A binder for this site has to cover exposed leucine and proline side chains while accommodating the charged residues around them, some acidic and some basic. The target is a predicted ArsR-family transcriptional regulator from Actinomycetes, possibly a single domain of it, and the binder was a helical miniprotein of 68 residues.

Target sequence: MDALSAVAALHDPVRRALYDYVVAQGREVSRNEAAEAVGVQRTLAAFHLDKLVEAGLLEAGFKRLNERTGPGSGRPAKVYRRALGEVAVAVPPRDYRTLALVLAEVVDAVGAEEQAEAAARRVGERLARRAVEAKTGADASGAPDGGGADDAAAPEGGAGAGPDGGWGIAEVLRERGYEPYRDGDVLRLRNCPFHVLSEEHPLLVCSMNLALCQGLLRGLGEPEVEARSDPRPGECCVSFAPSKNKNY

Starting binder sequence: SLEALIRRLAARPVLRFYARFLGRYLDNRRRYPNGGLTPGEQRSKDRRVMRLIARRARARAAREAARQ

Computed backbone of the complex, before any changes:
């Protein structure tokens, strides 16, 4: 599989919409379900889903969707799920992964994990502040000229920020590749953008990831939301929940 | 037990990070009781986490000893 060809498979808008739907479910998805969700015919959905399997972006399997008995019952249906592994291309080529692994080895060797967490928290705070500034600058046609309040509120546009309670922690997480979703009043993350690094240095990377997410909340000014270490198989080890200190 | 392992790890400065990591695990468990996990499932998860921490802590201690 060629990484450039695999990424190019997502150029088609219908195929991209089908891919996005399947990965968002966090489970196996039939062609019928995907077709209905995207609003295309089943044969077109099957064609695109099979192209995504050929590209290595999805995996196909078979699953019994019917629990009833009888002749023909239990015939497996084709289902799709996110393929393991990652695909990335950069032009010109970059290898930040190798540098990150080298730095992680140094942190582990000298026992600087607490300093690494502190740095991750600072970086997360800066990233969130930049995201807020970029959004308010893009939304505000007459943003206050300098010299004024550093925390001057900018119009959000009129629509609500969404159900996340605050300056769009879910949007910031999505931009960073976490793939957030709601599970009750908890915001969970289907993807860890540091997954490969976490295989080599699982405790360090998960602790730095938690610290980064805490920094994101701090930069957004979200005291009513708390980032927690909350691992679940196949998902990121961080979740977000209402802060209990405020209520109890 | 988790608390006993935390104390043993915390007694050695080189292993303090692992003690803190396990402390966060225990805090999360206490704040969010496992809806959906049976007591047996919770014990199994606890054992798996403790084994992971112990393995990484032993590796860290071995690297420190080799550097001296």
């Amino acid at each position: 599989m060629d990484a450039l060809s695999a990424v190019a498979a997502l150029h088609d808008p219908v195929r991209r919409a089908l891919y996005d739907y399947v990965v968002a479910q966090g489970r196996e998805v039939s062609r019928n379900e995907a077709a209905e969700a995207v609003g295309v015919q089943r044969t077109l959905a099957a064609f695109h889903l099979d192209k995504l399997v050929e590209a290595g972006l999805l995996e196909a399997g078979f699953k019994r969707l019917n629990e009833r008995t009888g002749p023909g019952s239990g015939r497996p249906a084709k289902v799709y799920r996110r393929a393991l592994g990652e695909v990335a291309v950069a032009v010109p080529p970059r290898d930040y992964r190798t540098l990150a692994l080298v730095l992680a080895e140094v942190v582990d060797a000298v026992g600087a994990e607490e300093q690494a967490e502190a740095a991750a928290r600072r970086v997360g705070e800066r990233l969130a502040r930049r995201a807020v500034e970029a959004k308010t600058g893009a939304d505000a046609s007459g943003a206050p000229d300098g010299g004024g309040a550093d925390d001057a509120a900018a119009p959000e546009g009129g629509a609500g920020a969404g159900p996340d309670g605050g300056w769009g922690i879910a949007e910031v997480l999505r931009e960073r590749g976490y793939e957030p979703y709601r599970d009750g009043d908890v915001l969970r993350l289907r993807n860890c953008p540091f997954h490969v690094l976490s295989e080599e240095h699982p405790l360090l990377v998960c602790s730095m990831n938690l610290a980064l997410c805490q920094g994101l909340l701090r930069g957004l000014g979200e005291p009513e939301v708390e980032a927690r270490s909350d691992p679940r198989p196949g998902e990121c080890c961080v979740s977000f929940a209402p802060s209990k200190n405020k209520n109890y | 037990s988790l608390e006993a392992l935390i104390r043993r790890l915390a007694a050695r400065p080189v292993l303090r990070f692992y003690a803190r990591f396990l402390g966060r695990y225990l805090d999360n468990r206490r704040r969010y009781p496992n809806g959906g996990l049976t007591p047996g499932e919770q014990r199994s998860k606890d054992r798996r986490v403790m084994r992971l921490i112990a393995r990484r802590a032993r590796a860290r201690a071995a690297r420190e000893a080799a550097r001296q």

All structures and binding effects described here were computed, not measured. Each design was made from, and compared with, the best one so far, called the working design. Residues numbered above 100 belong to the target, and all others mentioned belong to the binder.

## Design 1: positions 31 and 53

Histidine in place of Arg31, with valine in place of Ile53, greatly increased predicted affinity. Arg31 had formed a salt bridge with the target's Glu226, but it also held its positive charge close to Arg228. His31, likely neutral, rested against Arg228 and Lys244, while Val53 kept isoleucine's contact with Leu203. Elsewhere, Tyr25 reached Pro231, Tyr32 met Val186, and Lys45 paired with Asp230.

Relief of charge repulsion is a plausible explanation, although neither substitution was tested alone. Both entered the working design.

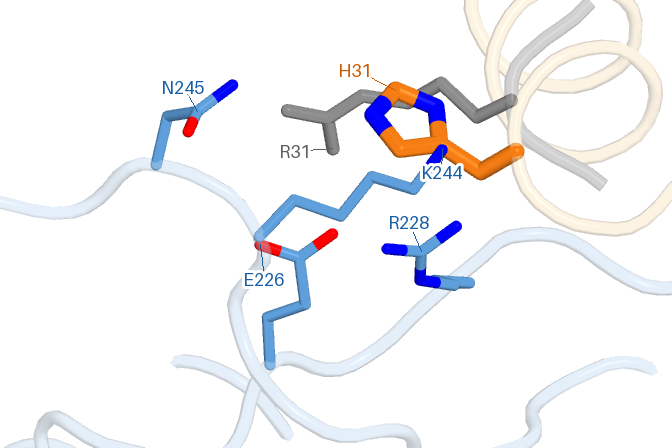
Histidine in place of Arg31 near Glu226, Arg228 and Lys244, with the old side chain gray, the new one orange and target residues blue. The close-ups each come from a single predicted structure, whose polar contacts are dashed; a bond that most other predictions lack is treated as absent in the text.

## Design 2: position 32

Arginine in place of Tyr32 was strongly disfavored by the calculation. From the loop after the second helix, the tyrosine had lain against Val186, Arg228 and Ala241. The variant could not be placed reliably on the target, perhaps because it brought a positive charge back beside Arg228. Tyr32 stayed.

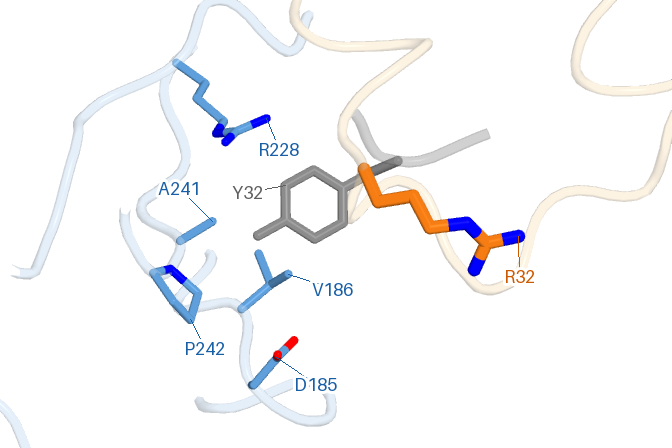
Arginine in place of Tyr32, overlaid on the earlier pose near target residues Val186, Arg228 and Ala241.

## Design 3: positions 25 and 31

Glutamine in place of Tyr25 and phenylalanine in place of His31 made a much poorer predicted binder. On the second helix, Tyr25 had covered Pro231, and His31 had touched Arg228 and Lys244. No dependable binding arrangement emerged. Aromatic rings sit well against proline, so losing the tyrosine may have hurt, but this pair alone could not assign the blame. Neither was kept.

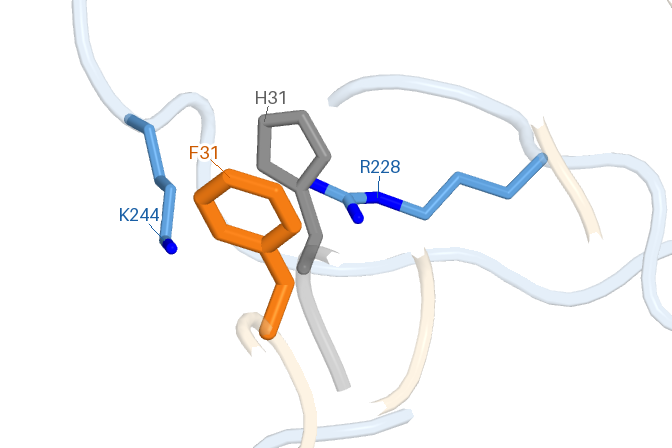
Phenylalanine in place of His31, overlaid on the earlier pose beside the target's Arg228 and Lys244.

## Design 4: positions 17 and 37

With glutamine in place of Phe17 and proline in place of Leu37, predicted affinity decreased sharply. Phe17, on the second helix, had nestled against Glu113, Leu203 and Ser207, whereas Leu37 had no consistent target contact. The variant's position was uncertain. Glutamine may have covered Leu203 poorly, proline may have distorted the loop, or both. The pair was dropped.

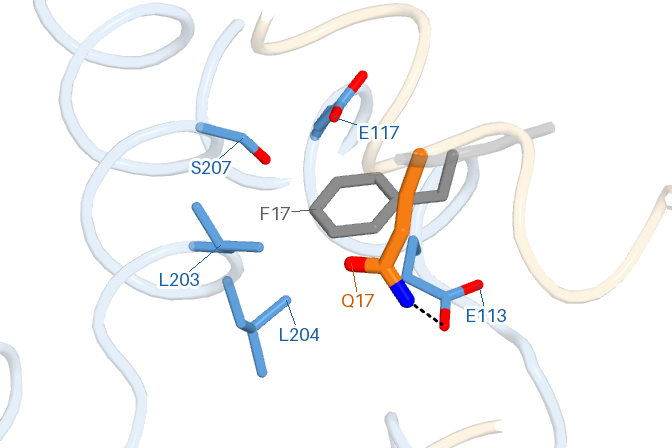
Glutamine in place of Phe17 near the target's Glu113, Leu203 and Ser207.

## Design 5: positions 31 and 32

Alanine in place of His31 and asparagine in place of Tyr32 left predicted affinity about the same. Ala31 only grazed Arg228 and Lys244, and Asn32 retained just a faint contact with Val186. The packing of the two rings therefore seemed dispensable, suggesting that Arg32's problem had been what it added. The working design was unchanged.

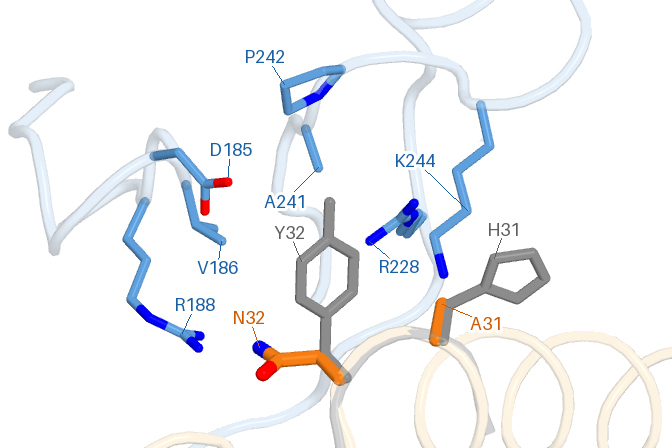
Alanine in place of His31 and asparagine in place of Tyr32 near the target's Val186, Arg228 and Lys244.

## Design 6: position 24

The design with asparagine in place of Arg24 was expected to be a much weaker binder. Arginine had reached from the second helix to pair with Glu117 and lean on Leu210. The variant adopted a different pose, with Asn24 against Pro231. A short polar side chain that is also a poor helix former may not have supported the original arrangement. Arg24 was retained.

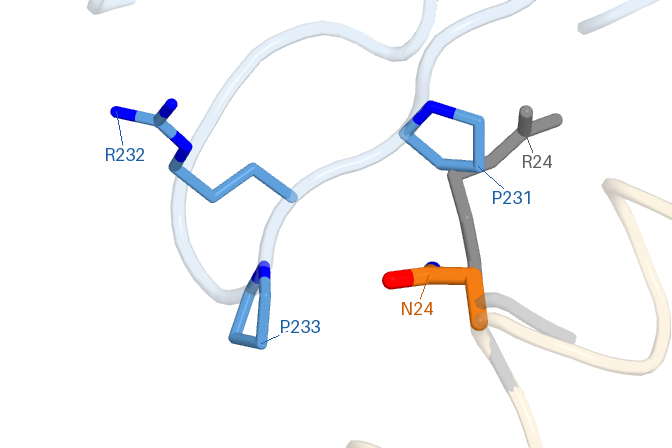
Asparagine in place of Arg24, with the old binder overlaid on the new pose near the target's Pro231, Arg232 and Pro233.

## Design 7: position 56

Phenylalanine in place of Arg56 increased predicted affinity. Both side chains lay against Pro202 and Leu203 from the third helix, but an aromatic ring probably suited this nonpolar patch better, covering it without drawing a charge out of water. A salt bridge also appeared between the binder's Asp27 and Arg228. Phe56 was carried forward.

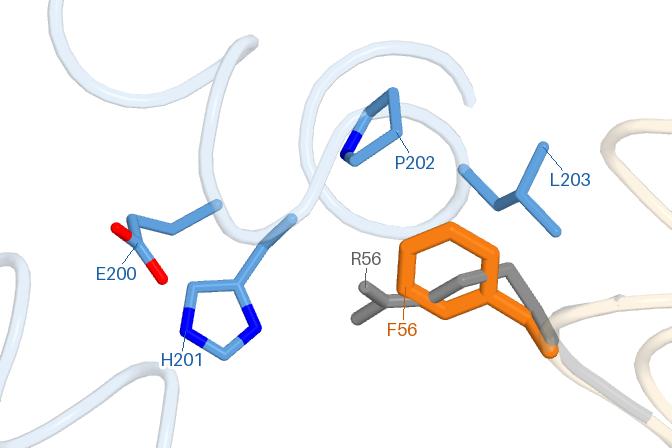
Phenylalanine in place of Arg56 beside the target's Pro202 and Leu203.

## Design 8: position 60

Histidine in place of Arg60 gave a far poorer predicted binder. On the third helix, Arg60 had formed salt bridges with Asp108 and Glu113 and a hydrogen bond to the Asp108 backbone. The variant had no well-defined placement. Histidine, shorter and mostly uncharged, presumably could not span these acidic residues, and Arg60 stayed.

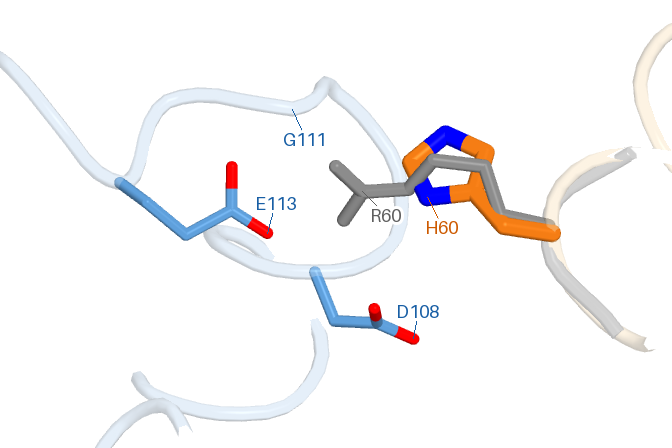
Histidine in place of Arg60, overlaid on the earlier pose near the target's Asp108, Gly111 and Glu113.

## Design 9: positions 45 and 48

Asparagine in place of Lys45, together with tryptophan in place of Arg48, was favored by the calculation. Both sit on the third helix. Arg48 had only brushed Pro233, whereas Trp48 spread across Pro231, Arg232 and Pro233. Asn45 gave up lysine's salt bridge with Asp230 and its packing against Pro231, but kept the hydrogen bond to that proline's backbone. Leu37 gained contact with Arg232, and Asn28 lost contact with Ser229.

A broad ring against a proline-rich loop is a plausible source of the gain, though the substitutions were not separated. Both joined the working design.

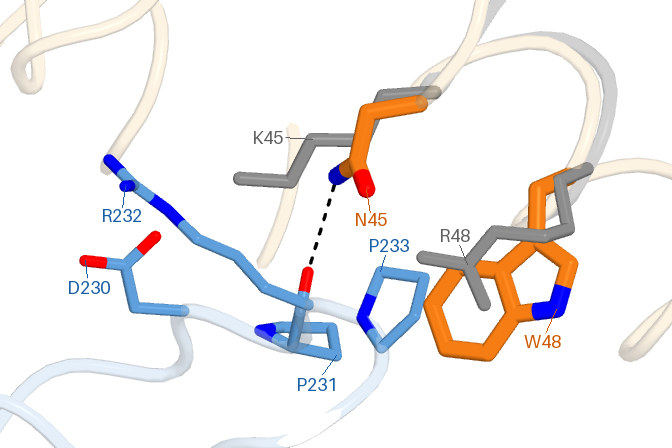
Asparagine in place of Lys45 and tryptophan in place of Arg48 beside target residues Asp230 to Pro233.

## Design 10: positions 31 and 67

Phenylalanine in place of His31 and leucine in place of Arg67 made little difference to predicted affinity. Phe31 matched histidine's contacts with Arg228 and Lys244, and Leu67, near the binder's end, lost only a glancing contact with Ala109. Neither was adopted. The tolerance of Phe31 pointed toward Gln25 as the trouble in design 3, although the surrounding sequence now differed.

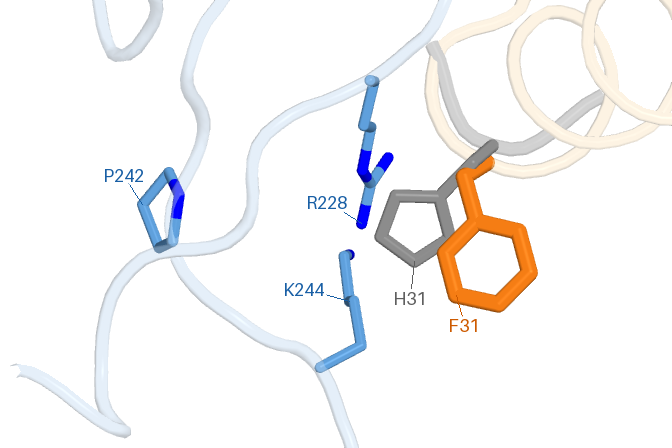
Phenylalanine in place of His31 near the target's Arg228, Pro242 and Lys244.

## Design 11: positions 21 and 53

Tryptophan in place of both Phe21 and Val53 produced a comparable predicted binder. Trp21 kept the contacts with Leu203 and Cys206 and added a hydrogen bond to the Leu203 backbone, while Trp53 still touched Leu203. The larger rings reached no new target residues, which may explain the lack of benefit. Phe21 and Val53 remained.

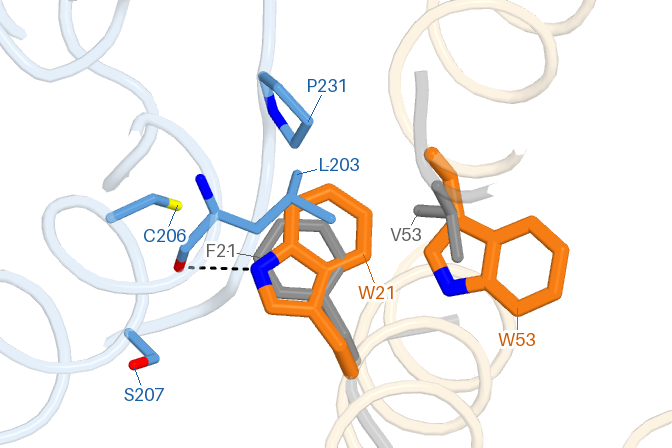
Tryptophan in place of Phe21 and Val53 around the target's Leu203 and Cys206.

## Design 12: positions 24 and 37

With leucine in place of Arg24 and tyrosine in place of Leu37, predicted affinity held roughly steady. Leu24 lost the Glu117 salt bridge and only skimmed Leu210 and Ser229, while Tyr37 preserved the contact with Arg232. Phe21 and Val49 gained contacts with Pro231, and Arg20 lost its packing against Glu114.

The salt bridge thus seemed nonessential here. Leucine's nonpolar, helix-friendly character may explain why it fared better than asparagine. The pair was not carried forward.

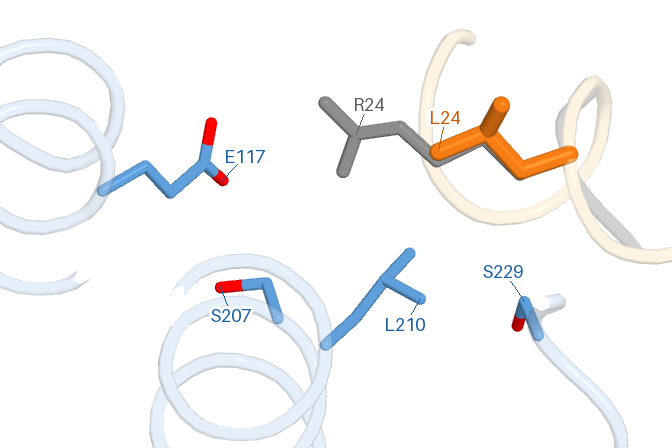
Leucine in place of Arg24 near the target's Glu117, Leu210 and Ser229.

## Design 13: positions 52 and 63

Arginine in place of Leu52 and glutamine in place of Arg63 were, together, neither favored nor disfavored by the calculation. Along the third helix, Arg52 kept contact with Pro202 but not Leu203, and Gln63 exchanged a salt bridge with Asp108 for a hydrogen bond to the Ala109 backbone. New contacts of Asn45 with Arg232 and Val49 with Pro231 may have offset the losses. The working design stood.

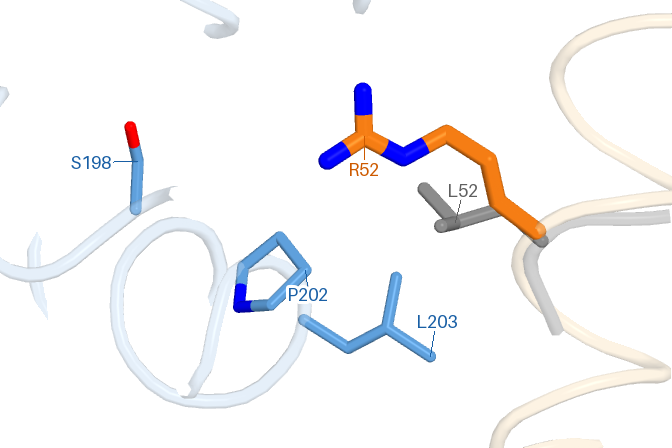
Arginine in place of Leu52 beside the target's Ser198, Pro202 and Leu203.

## Design 14: positions 36 and 60

Leucine in place of Gly36 and lysine in place of Arg60 greatly decreased predicted affinity. The loop glycine had lightly touched Asp183 and Arg232, and neither new side chain held a consistent target contact. The binder shifted, bringing Phe21 onto Pro231 but separating Asp27 from Arg228, Tyr32 from Ala241 and Leu52 from Pro202.

Lysine may have lacked the hydrogen-bonding geometry to hold Asp108 and Glu113, or leucine may have strained the loop. Both were discarded.

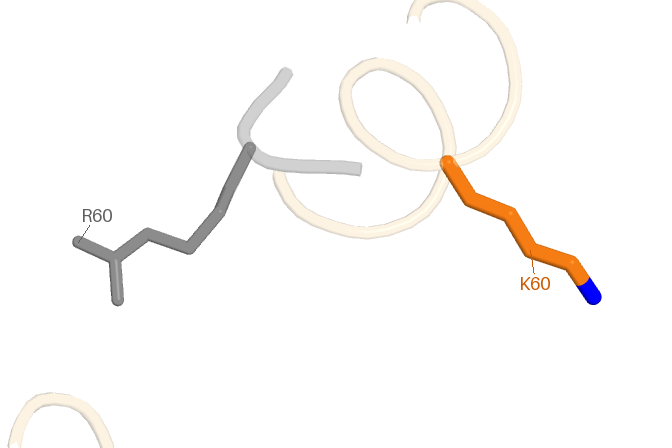
Lysine in place of Arg60, with the old binder overlaid on the new pose and no target residue close enough to draw.

## Design 15: positions 31 and 32

Glutamate in place of His31 and alanine in place of Tyr32 gave a design expected to bind about equally well. Glu31 formed a salt bridge with Arg228, but Asp27 lost its own, so one ion pair effectively replaced another. Ala32 kept none of tyrosine's contacts, while Asn45 met Arg232 and Val49 met Pro231. Neither substitution was kept.

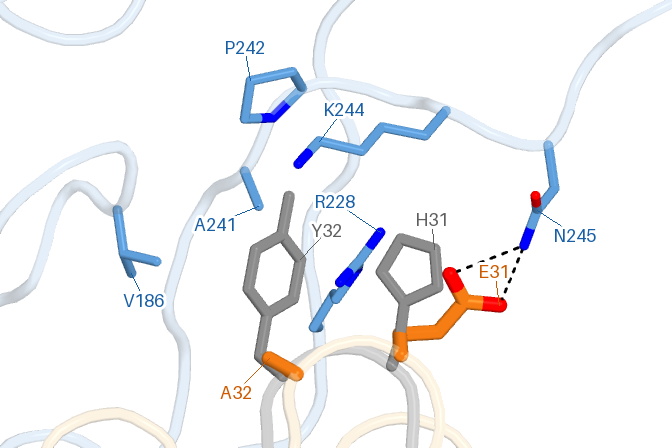
Glutamate in place of His31 and alanine in place of Tyr32 near the target's Val186, Arg228 and Lys244.

## What the target wants

Design 9 was the best overall and a far better predicted binder than the start. It carried His31, Asn45, Trp48, Val53 and Phe56, and its interface was modelled with confidence.

Final binder sequence: SLEALIRRLAARPVLRFYARFLGRYLDNRRHYPNGGLTPGEQRSNDRWVMRLVARFARARAAREAARQ

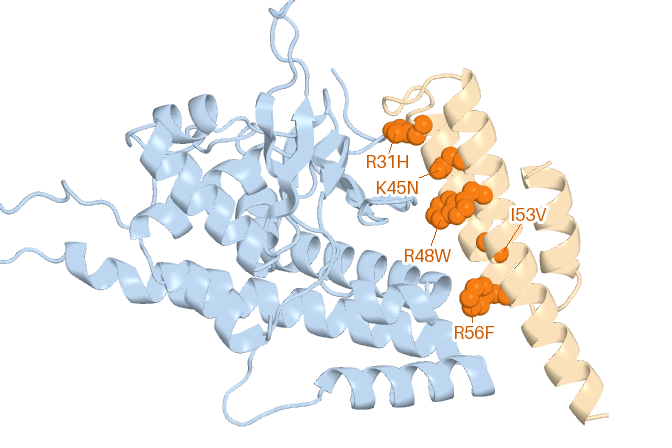
The whole final complex, with the target pale blue, the binder pale orange and side chains that differ from the start as orange spheres.

The predictions favor nonpolar cover for the target's Pro202 and Leu203, supplied by Phe17, Tyr18, Phe21, Leu52, Val53 and Phe56. Phenylalanine is preferred to arginine at 56, while extra bulk at 21 and 53 brings no clear gain. The favored designs also set aromatic rings, Tyr25 and Trp48, against the loop from Pro231 to Pro233, although that evidence comes from paired substitutions.

Around this core, the predictions favor arginines facing the acidic helices, most clearly Arg60 between Asp108 and Glu113. Positions 31 and 32 accept varied side chains but appear best kept free of positive charge beside Arg228. The calculations also argue against asparagine at 24 and histidine at 60 and, less separably, against glutamine at 17 or 25, lysine at 60, leucine at 36 and proline at 37.